# Side-chain recognition between a nanobody and a Leptospira PF08922 domain protein

The target was a PF08922 domain protein from Leptospira.

Target sequence: MNSVTIQFQATVWIYPGKGGWHFLTLPVKISKEIRTILDKTHRSWGMIPVLAKIGITSWNTSIFPEKNSIKYVLPLKANVRKKEKITVNQKVRVSITIQF

Starting nanobody, numbered sequentially along the chain: QVQLVESGGGLVQAGGSLRLSCAASGFTVSTYAVGWYRQAPGKQRELVAAILSSGSTLYGDSVKGRFTISRGNAKNTVYLQMNSLSVEDTAVYYCARSKLPYGVMLSPSDVGYWGQGTQVTVSS

Predicted starting complex, target first:
């Protein structure tokens, strides 16, 4: 079983609406690479399970296709944000690992 | 003309380390997927590691956590740091480049160009 590890920086944003969901948007180049890997492994471009890591904190989550975009978004759980002292508009370095 | 020249192979004791280099010419390493496959006697070539144009890294399951791929853009060279080697790592290691710019490499059919290979032998 092969894996891909992706490291990127992105600025934290809040989804407008109820709940105050925080996200990172994956860069377009990386999002295209992910889509190519999914195509080669016969997987849809929908939700993808990932292991995410920021600083010393790792957590299992998923990335989701952004509406009307080729990009993916990564949700940031409240407990991860608290542990790593992450706030909106902060630029964050993150790694995600996808199994395929 | 595309060339991939591997170096750094050799004989090493189990538990030891080696660093492979792949010097590339005829293209810019940061615009392709470049990496390493290996072939043990009687086996098919298998993905070891690749670094994608974005800098994302791809590893085969058997080497994850032990091997590290990196890219030196100034020298147009890709490196494979191999730690905690075991006899199962004995193989010819081939540098490889994807067929197209901004591609990925998973299976050998994704490879556009191969190096000549460098032997790695791990003794117990």
């Amino acid at each position: 079983m092969n894996s891909v590890t992706i490291q990127f920086q992105a600025t934290v944003w809040i989804y407008p609406g109820k709940g105050g969901w925080h996200f990172l948007t994956l860069p377009v180049k990386i999002s295209k690479e992910i889509r190519t890997i999914l195509d080669k492994t016969h997987r849809s471009w929908g939700m993808i399970p990932v292991l995410a890591k920021i600083g010393i904190t790792s957590w299992n989550t998923s990335i989701f296709p952004e509406k009307n975009s080729i990009k993916y978004v990564l949700p940031l759980k409240a407990n991860v944000r608290k542990k790593e002292k992450i706030t909106v508009n902060q630029k964050v370095r993150v790694s995600i690992t996808i199994q395929f | 003309q595309v060339q991939l020249v591997e170096s750094g192979g050799g004989l090493v004791q189990a538990g030891g380390s080696l660093r492979l280099s792949c010097a590339a010419s005829g293209f810019t390493v940061s615009t392709y997927a470049v990496g390493w496959y290996r072939q043990a006697p009687g086996k098919q070539r298998e993905l070891v590691a690749a670094i994608l144009s974005s800098g994302s890294t791809l590893y085969g399951d058997s080497v994850k956590g032990r091997f590290t791929i990196s890219r030196g853009n100034a020298k147009n060279t890709v490196y494979l740091q191999m730690n905690s080697l075991s006899v199962e790592d004995t193989a010819v290691y081939y540098c490889a480049r994807s067929k197209l710019p901004y591609g990925v490499m998973l299976s050998p059919s994704d490879v556009g160009y191969w190096g000549q290979g460098t032997q790695v032998t791990v003794s117990s």

All structures and outcomes described here were computed, and none was measured.

## Round 1: p.Leu106Ile

The predicted affinity improved with p.Leu106Ile, in the binder's CDR3. Leucine had rested against target Phe100; isoleucine kept that contact and also reached target Ile37 and Lys40. Branching closer to the backbone probably suited this largely nonpolar patch. Elsewhere, binder Ser53 gained a hydrogen bond to target Lys29, and binder Asp61 a backbone hydrogen bond to target Asn2. This variant became the baseline.

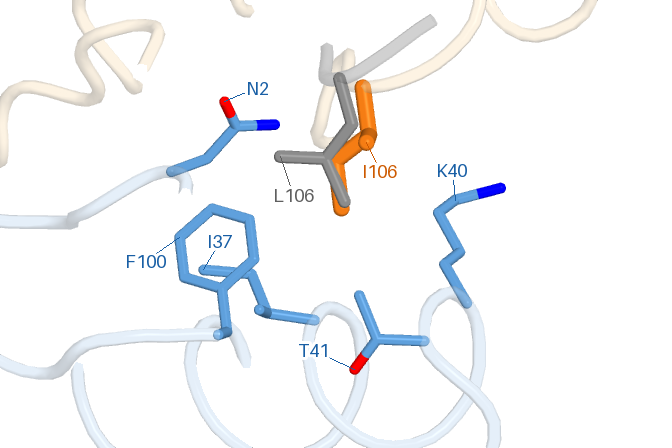
The p.Leu106Ile swap, with the old side chain gray, the new one orange, and target residues including Ile37, Lys40 and Phe100 blue. Here and below, any dashes link polar atoms that lie close in one sampled model; some don't hold up in repeat predictions, and the text doesn't count them.

## Round 2: p.Leu58Ile

In the model, p.Leu58Ile made the binder about as sticky toward the target as the baseline. This CDR2 leucine had touched target Val4 and Phe100, whereas isoleucine met only Val4. Binder Asp61 also traded its backbone hydrogen bond with target Asn2 for one with target Met1. A hydrophobic side chain of equal size seemed adequate, but the baseline kept leucine.

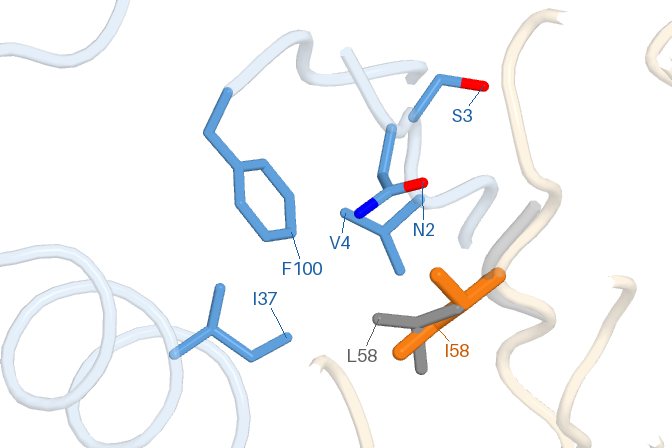
The p.Leu58Ile swap beside target Val4, Ile37 and Phe100.

## Round 3: p.Ser56Ile

Following p.Ser56Ile, the nanobody was expected to bind far less tightly than the baseline. The CDR2 serine had lain against target Ile6, and isoleucine added target Ile30. However, binder Leu58 and Ile106 both lost touch with target Phe100, suggesting that the extra bulk disturbed the fit farther along the interface. Serine was retained.

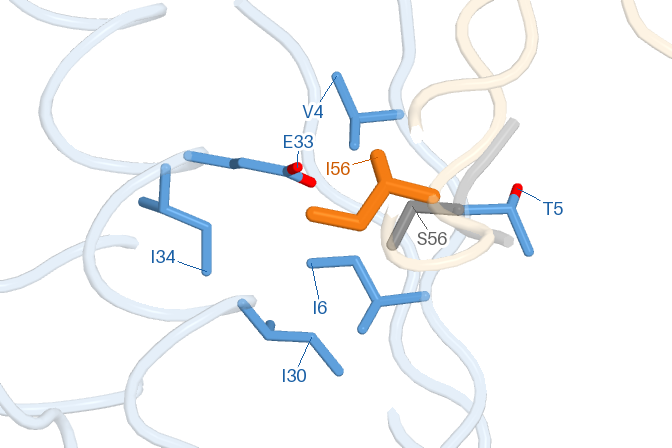
The p.Ser56Ile swap with target Ile6, Ile30 and their neighbours.

## Round 4: p.Ser54Arg

The computed outcome of p.Ser54Arg was a greatly destabilized complex. In the baseline, this CDR2 serine touched target Lys29 and held target Glu33 through backbone and side-chain hydrogen bonds. The variant could not be placed reliably, so its contacts were unknown. A long, positive side chain may have been unwelcome beside that lysine, and the swap was dropped.

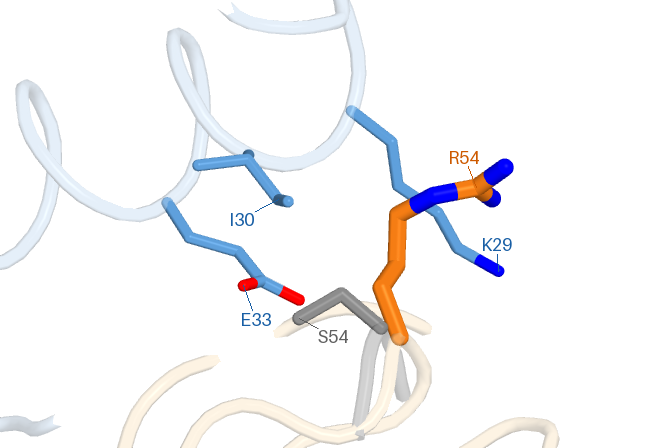
The p.Ser54Arg variant laid onto the earlier pose, with target Lys29, Ile30 and Glu33.

## Round 5: p.Leu52Met

Predicted affinity was severely compromised by p.Leu52Met, also in CDR2. Methionine leaned on target Glu33 as leucine had, but its surroundings changed. The binder lost the hydrogen bond from Ser53 to target Lys29, the backbone bond from Ser54 to target Glu33, and the contact of Leu58 with target Phe100.

New links from binder Leu58 to target Asn2 and from binder Lys64 to target Ser3 apparently did not compensate. The unbranched side chain may have supported the loop less well, and leucine stayed.

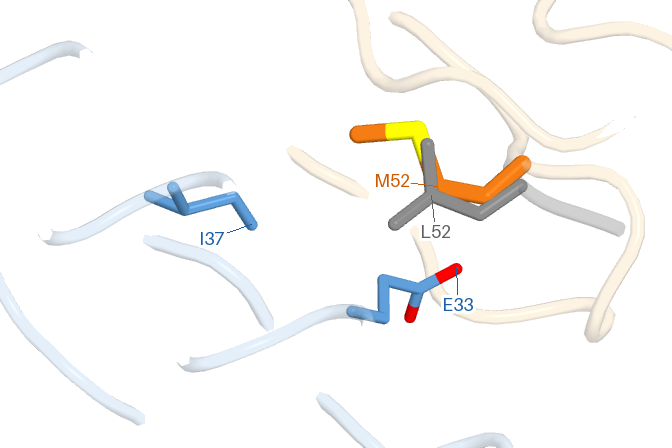
The p.Leu52Met swap near target Glu33 and Ile37.

## Round 6: p.Val104Tyr

As modelled, p.Val104Tyr rendered the binder much less sticky toward the target. The CDR3 valine had nestled against Thr36, Ile37 and Lys40 on a target helix. No dependable arrangement emerged for the tyrosine variant, perhaps because its ring was too large for that surface. The baseline was unchanged.

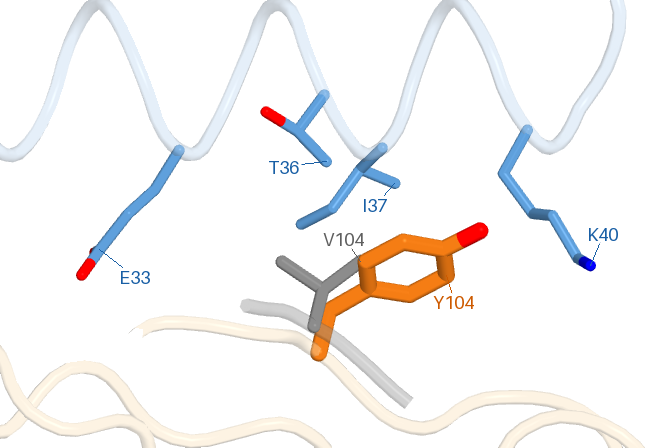
The p.Val104Tyr swap with target Thr36, Ile37 and Lys40.

## Round 7: p.Ser54Lys

After p.Ser54Lys, binding was predicted to be far weaker. Lysine still touched target Lys29, but brought a like charge close to it and lacked serine's hydrogen bonds to target Glu33. Binder Ser53 also lost its bond to target Lys29. Repulsion and lost hydrogen bonding probably both contributed, so a nearby glutamate was no guarantee that a positive residue would fit. The swap was discarded.

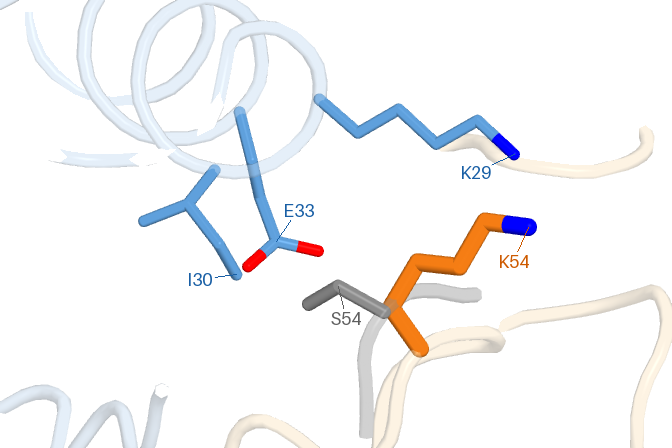
The p.Ser54Lys swap beside target Lys29, Ile30 and Glu33.

## Round 8: p.Ser56Leu

The p.Ser56Leu swap strongly destabilized the predicted complex. Leucine kept the contact with target Ile6 and added target Val4, while binder Ser53 gained a hydrogen bond to target Glu33. Yet binder Leu58 and Ile106 again parted from target Phe100, and binder Asp61 lost its backbone bond to target Asn2. As with isoleucine, local gains seemed to cost the wider fit, and serine remained.

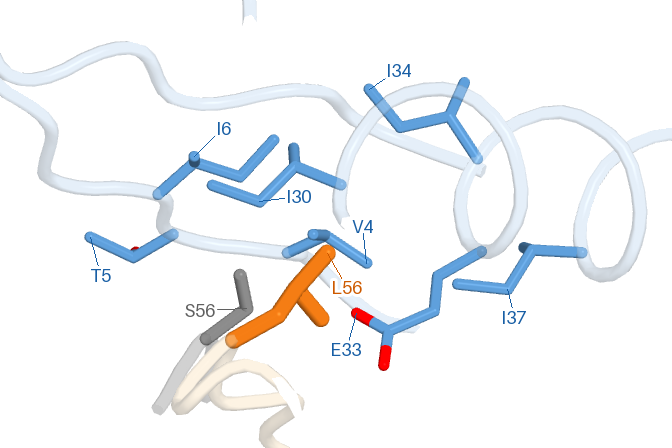
The p.Ser56Leu swap among target Val4, Ile6, Ile30 and Glu33.

## Round 9: p.Ser54Asn

Computed affinity fell steeply with p.Ser54Asn. The variant's position on the target was too uncertain to show whether serine's hydrogen bonds to target Glu33 had been replaced. Since asparagine carries no charge, repulsion could not explain every loss at this site; a need for serine's small size and hydroxyl geometry fitted better. The baseline stood.

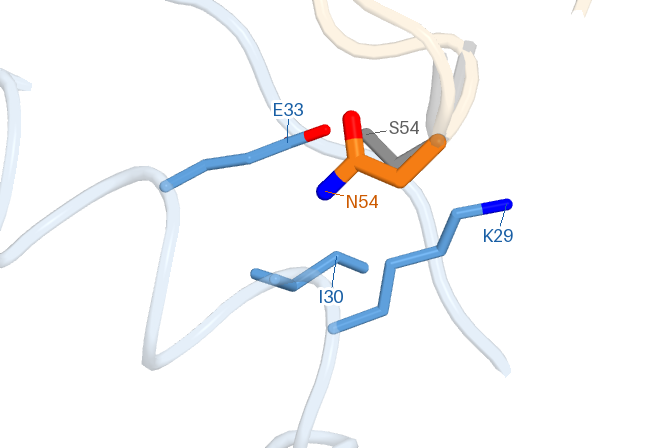
The p.Ser54Asn variant superimposed on the earlier pose, with target Lys29, Ile30 and Glu33.

## Round 10: p.Ile106Tyr

Following p.Ile106Tyr, the binder was expected to hold the target much less tightly. Tyrosine kept target Ile37 and Phe100, gave up Lys40, and reached Asn2 and Thr41. Binder Val104 also gained contact with target Glu33.

However, the hydrogen bonds acquired by binder Ser53 and Asp61 in round 1 disappeared, as did the contact between binder Leu58 and target Phe100. The ring plausibly displaced the surrounding interface, and isoleucine was kept.

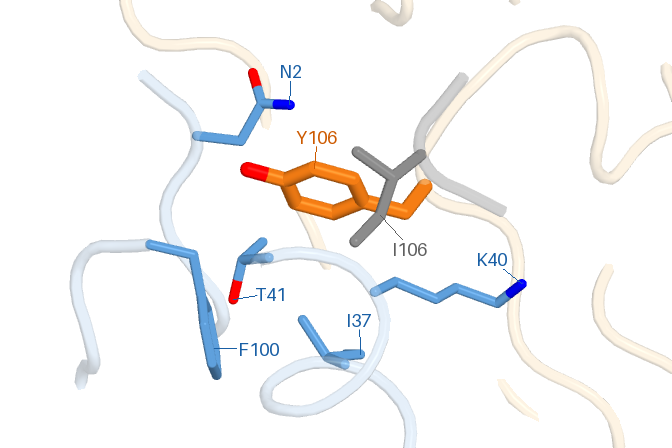
The p.Ile106Tyr swap with target Asn2, Ile37, Lys40, Thr41 and Phe100.

## Round 11: p.Tyr59Phe

The modelled outcome of p.Tyr59Phe was a more stable complex. Before and after, this CDR2 residue formed a main-chain hydrogen bond with the backbone of Ser3, in a target strand. That bond did not involve the hydroxyl that was removed, and the contacts left the gain unexplained. The new baseline carried Phe59 together with Ile106.

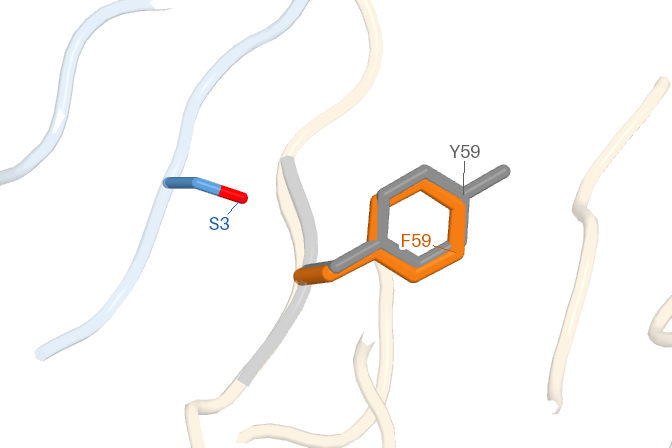
The p.Tyr59Phe swap beside target Ser3.

## Round 12: p.Ser53Ile

Predicted affinity was compromised by p.Ser53Ile. The CDR2 serine had made a hydrogen bond to target Lys29, whereas isoleucine merely lay against that residue. A nonpolar contact was probably a poor substitute for a polar partner to the lysine, and the swap was not carried forward.

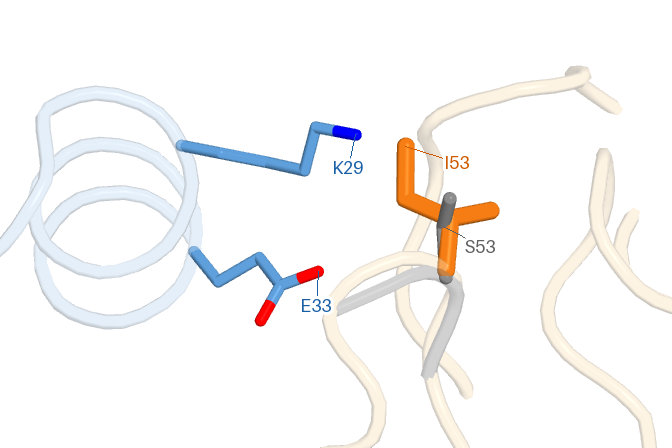
The p.Ser53Ile swap near target Lys29 and Glu33.

## Round 13: p.Phe59Ser

In the model, p.Phe59Ser made the binder stickier toward the target. The backbone pairing with target Ser3 persisted without the ring, so an aromatic side chain appeared unnecessary here. The unchanged contacts did not reveal why serine was preferred. Binder Ser59 joined Ile106 in the baseline.

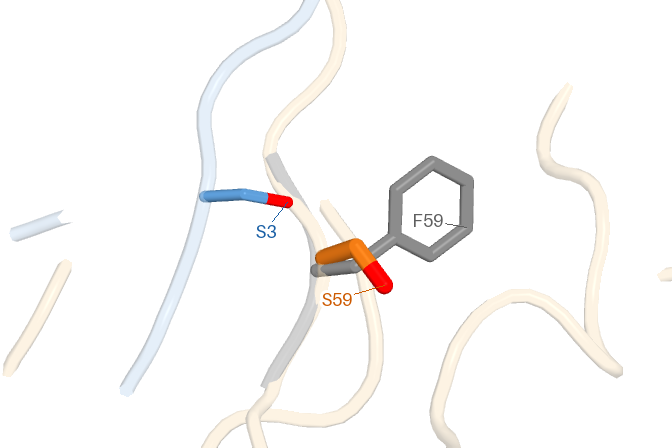
The p.Phe59Ser swap beside target Ser3.

## Round 14: p.Leu58Thr

After p.Leu58Thr, the nanobody was predicted to bind less tightly. Threonine touched target Val4 and Phe100 just as leucine had, but offered them a smaller, partly polar surface. Because isoleucine had been tolerated even without reaching Phe100, hydrophobic character seemed to matter more than that particular contact. Leucine was retained.

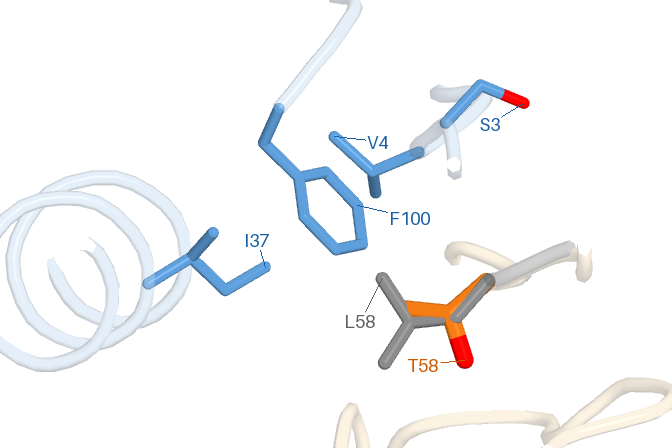
The p.Leu58Thr swap with target Val4, Ile37 and Phe100.

## Round 15: p.Ser56Tyr

The computed effect of p.Ser56Tyr was to destabilize the complex severely. Serine had fitted against target Ile6, but the tyrosine variant yielded no trustworthy binding geometry. Together with the isoleucine and leucine results, this suggested limited room at binder position 56, despite its hydrophobic neighbour. The swap was set aside.

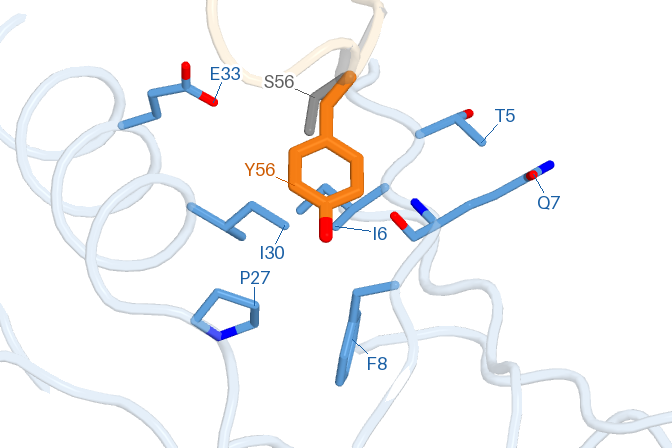
The p.Ser56Tyr variant laid onto the earlier pose, near target Ile6, Phe8, Pro27 and Ile30.

## Round 16: p.Asp110Tyr

Expected affinity declined with p.Asp110Tyr. The CDR3 aspartate had both touched target Lys40 and formed a salt bridge with it. Tyrosine preserved the contact but could not pair with the charge, and a new hydrogen bond from binder Ser56 to target Glu33 apparently fell short of replacing the bridge. Aspartate stayed.

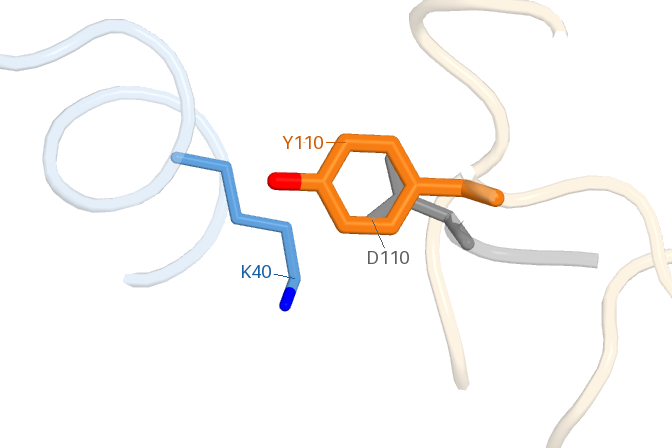
The p.Asp110Tyr swap beside target Lys40.

## Round 17: p.Leu52Asn

As modelled, p.Leu52Asn left the binder far less sticky toward the target. Asparagine kept leucine's contact with target Glu33 and formed a hydrogen bond to it, and binder Ser56 gained one too. Binder Ser54, however, lost its backbone bond to that glutamate, as it had with methionine at position 52. Leucine may have helped to align that bond, and it was kept.

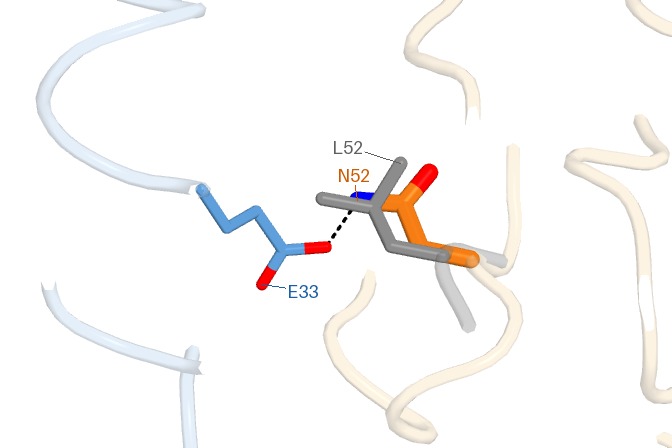
The p.Leu52Asn swap beside target Glu33.

## Round 18: p.Thr57Met

Following p.Thr57Met, the nanobody was expected to bind about as tightly as the baseline. At this CDR2 position, both residues made a main-chain hydrogen bond with the backbone of target Thr5, which probably explained the indifference to the swap. The baseline kept threonine.

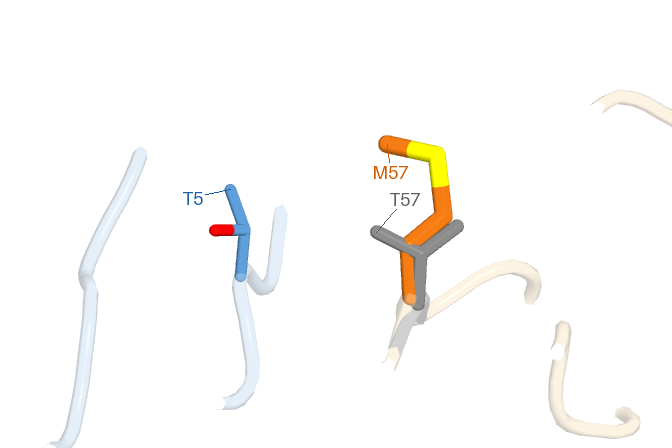
The p.Thr57Met swap beside target Thr5.

## The resulting design

The best design was that of round 13, which differed from the start by p.Tyr59Ser and p.Leu106Ile. It was predicted to bind far better than the starting nanobody, and its interface was modelled with confidence.

Final sequence: QVQLVESGGGLVQAGGSLRLSCAASGFTVSTYAVGWYRQAPGKQRELVAAILSSGSTLSGDSVKGRFTISRGNAKNTVYLQMNSLSVEDTAVYYCARSKLPYGVMISPSDVGYWGQGTQVTVSS

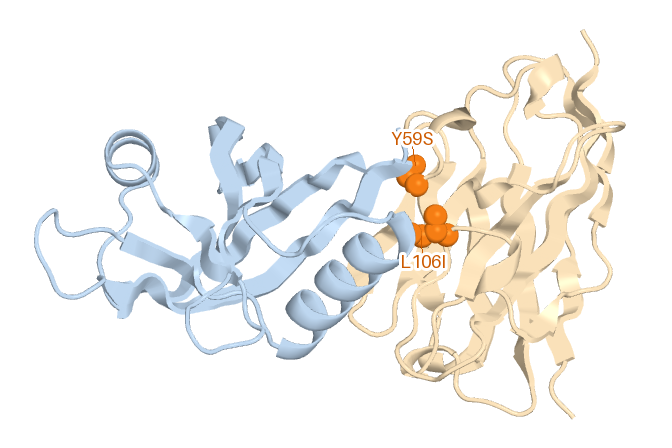
The whole final complex, with the target pale blue, the binder pale orange, and the side chains from p.Tyr59Ser and p.Leu106Ile as orange spheres.

## What the target asked of a binder

In the binder's CDR3, the predictions favored compact, branched hydrophobic residues: Val104 against target Thr36, Ile37 and Lys40, and Ile106 against target Ile37, Lys40 and Phe100. They also favored a negative charge at binder position 110, opposite target Lys40. Tyrosine fared worse at each of these sites.

In CDR2, they favored Leu52 beside target Glu33, small polar Ser53 and Ser54 toward target Lys29 and Glu33, and small Ser56 against target Ile6. Binder position 58 suited leucine or isoleucine against target Val4. Binder positions 57 and 59 paired with the target strand through the backbone and allowed more variety, with serine the best of those tried at 59. Framework Asp61, which met target Met1 and Asn2, was never varied.

The predictions argued against bulk at binder positions 54 and 56, positive charge beside target Lys29, and swaps that gained a local contact while disrupting the hydrogen bonds to target Lys29 and Glu33.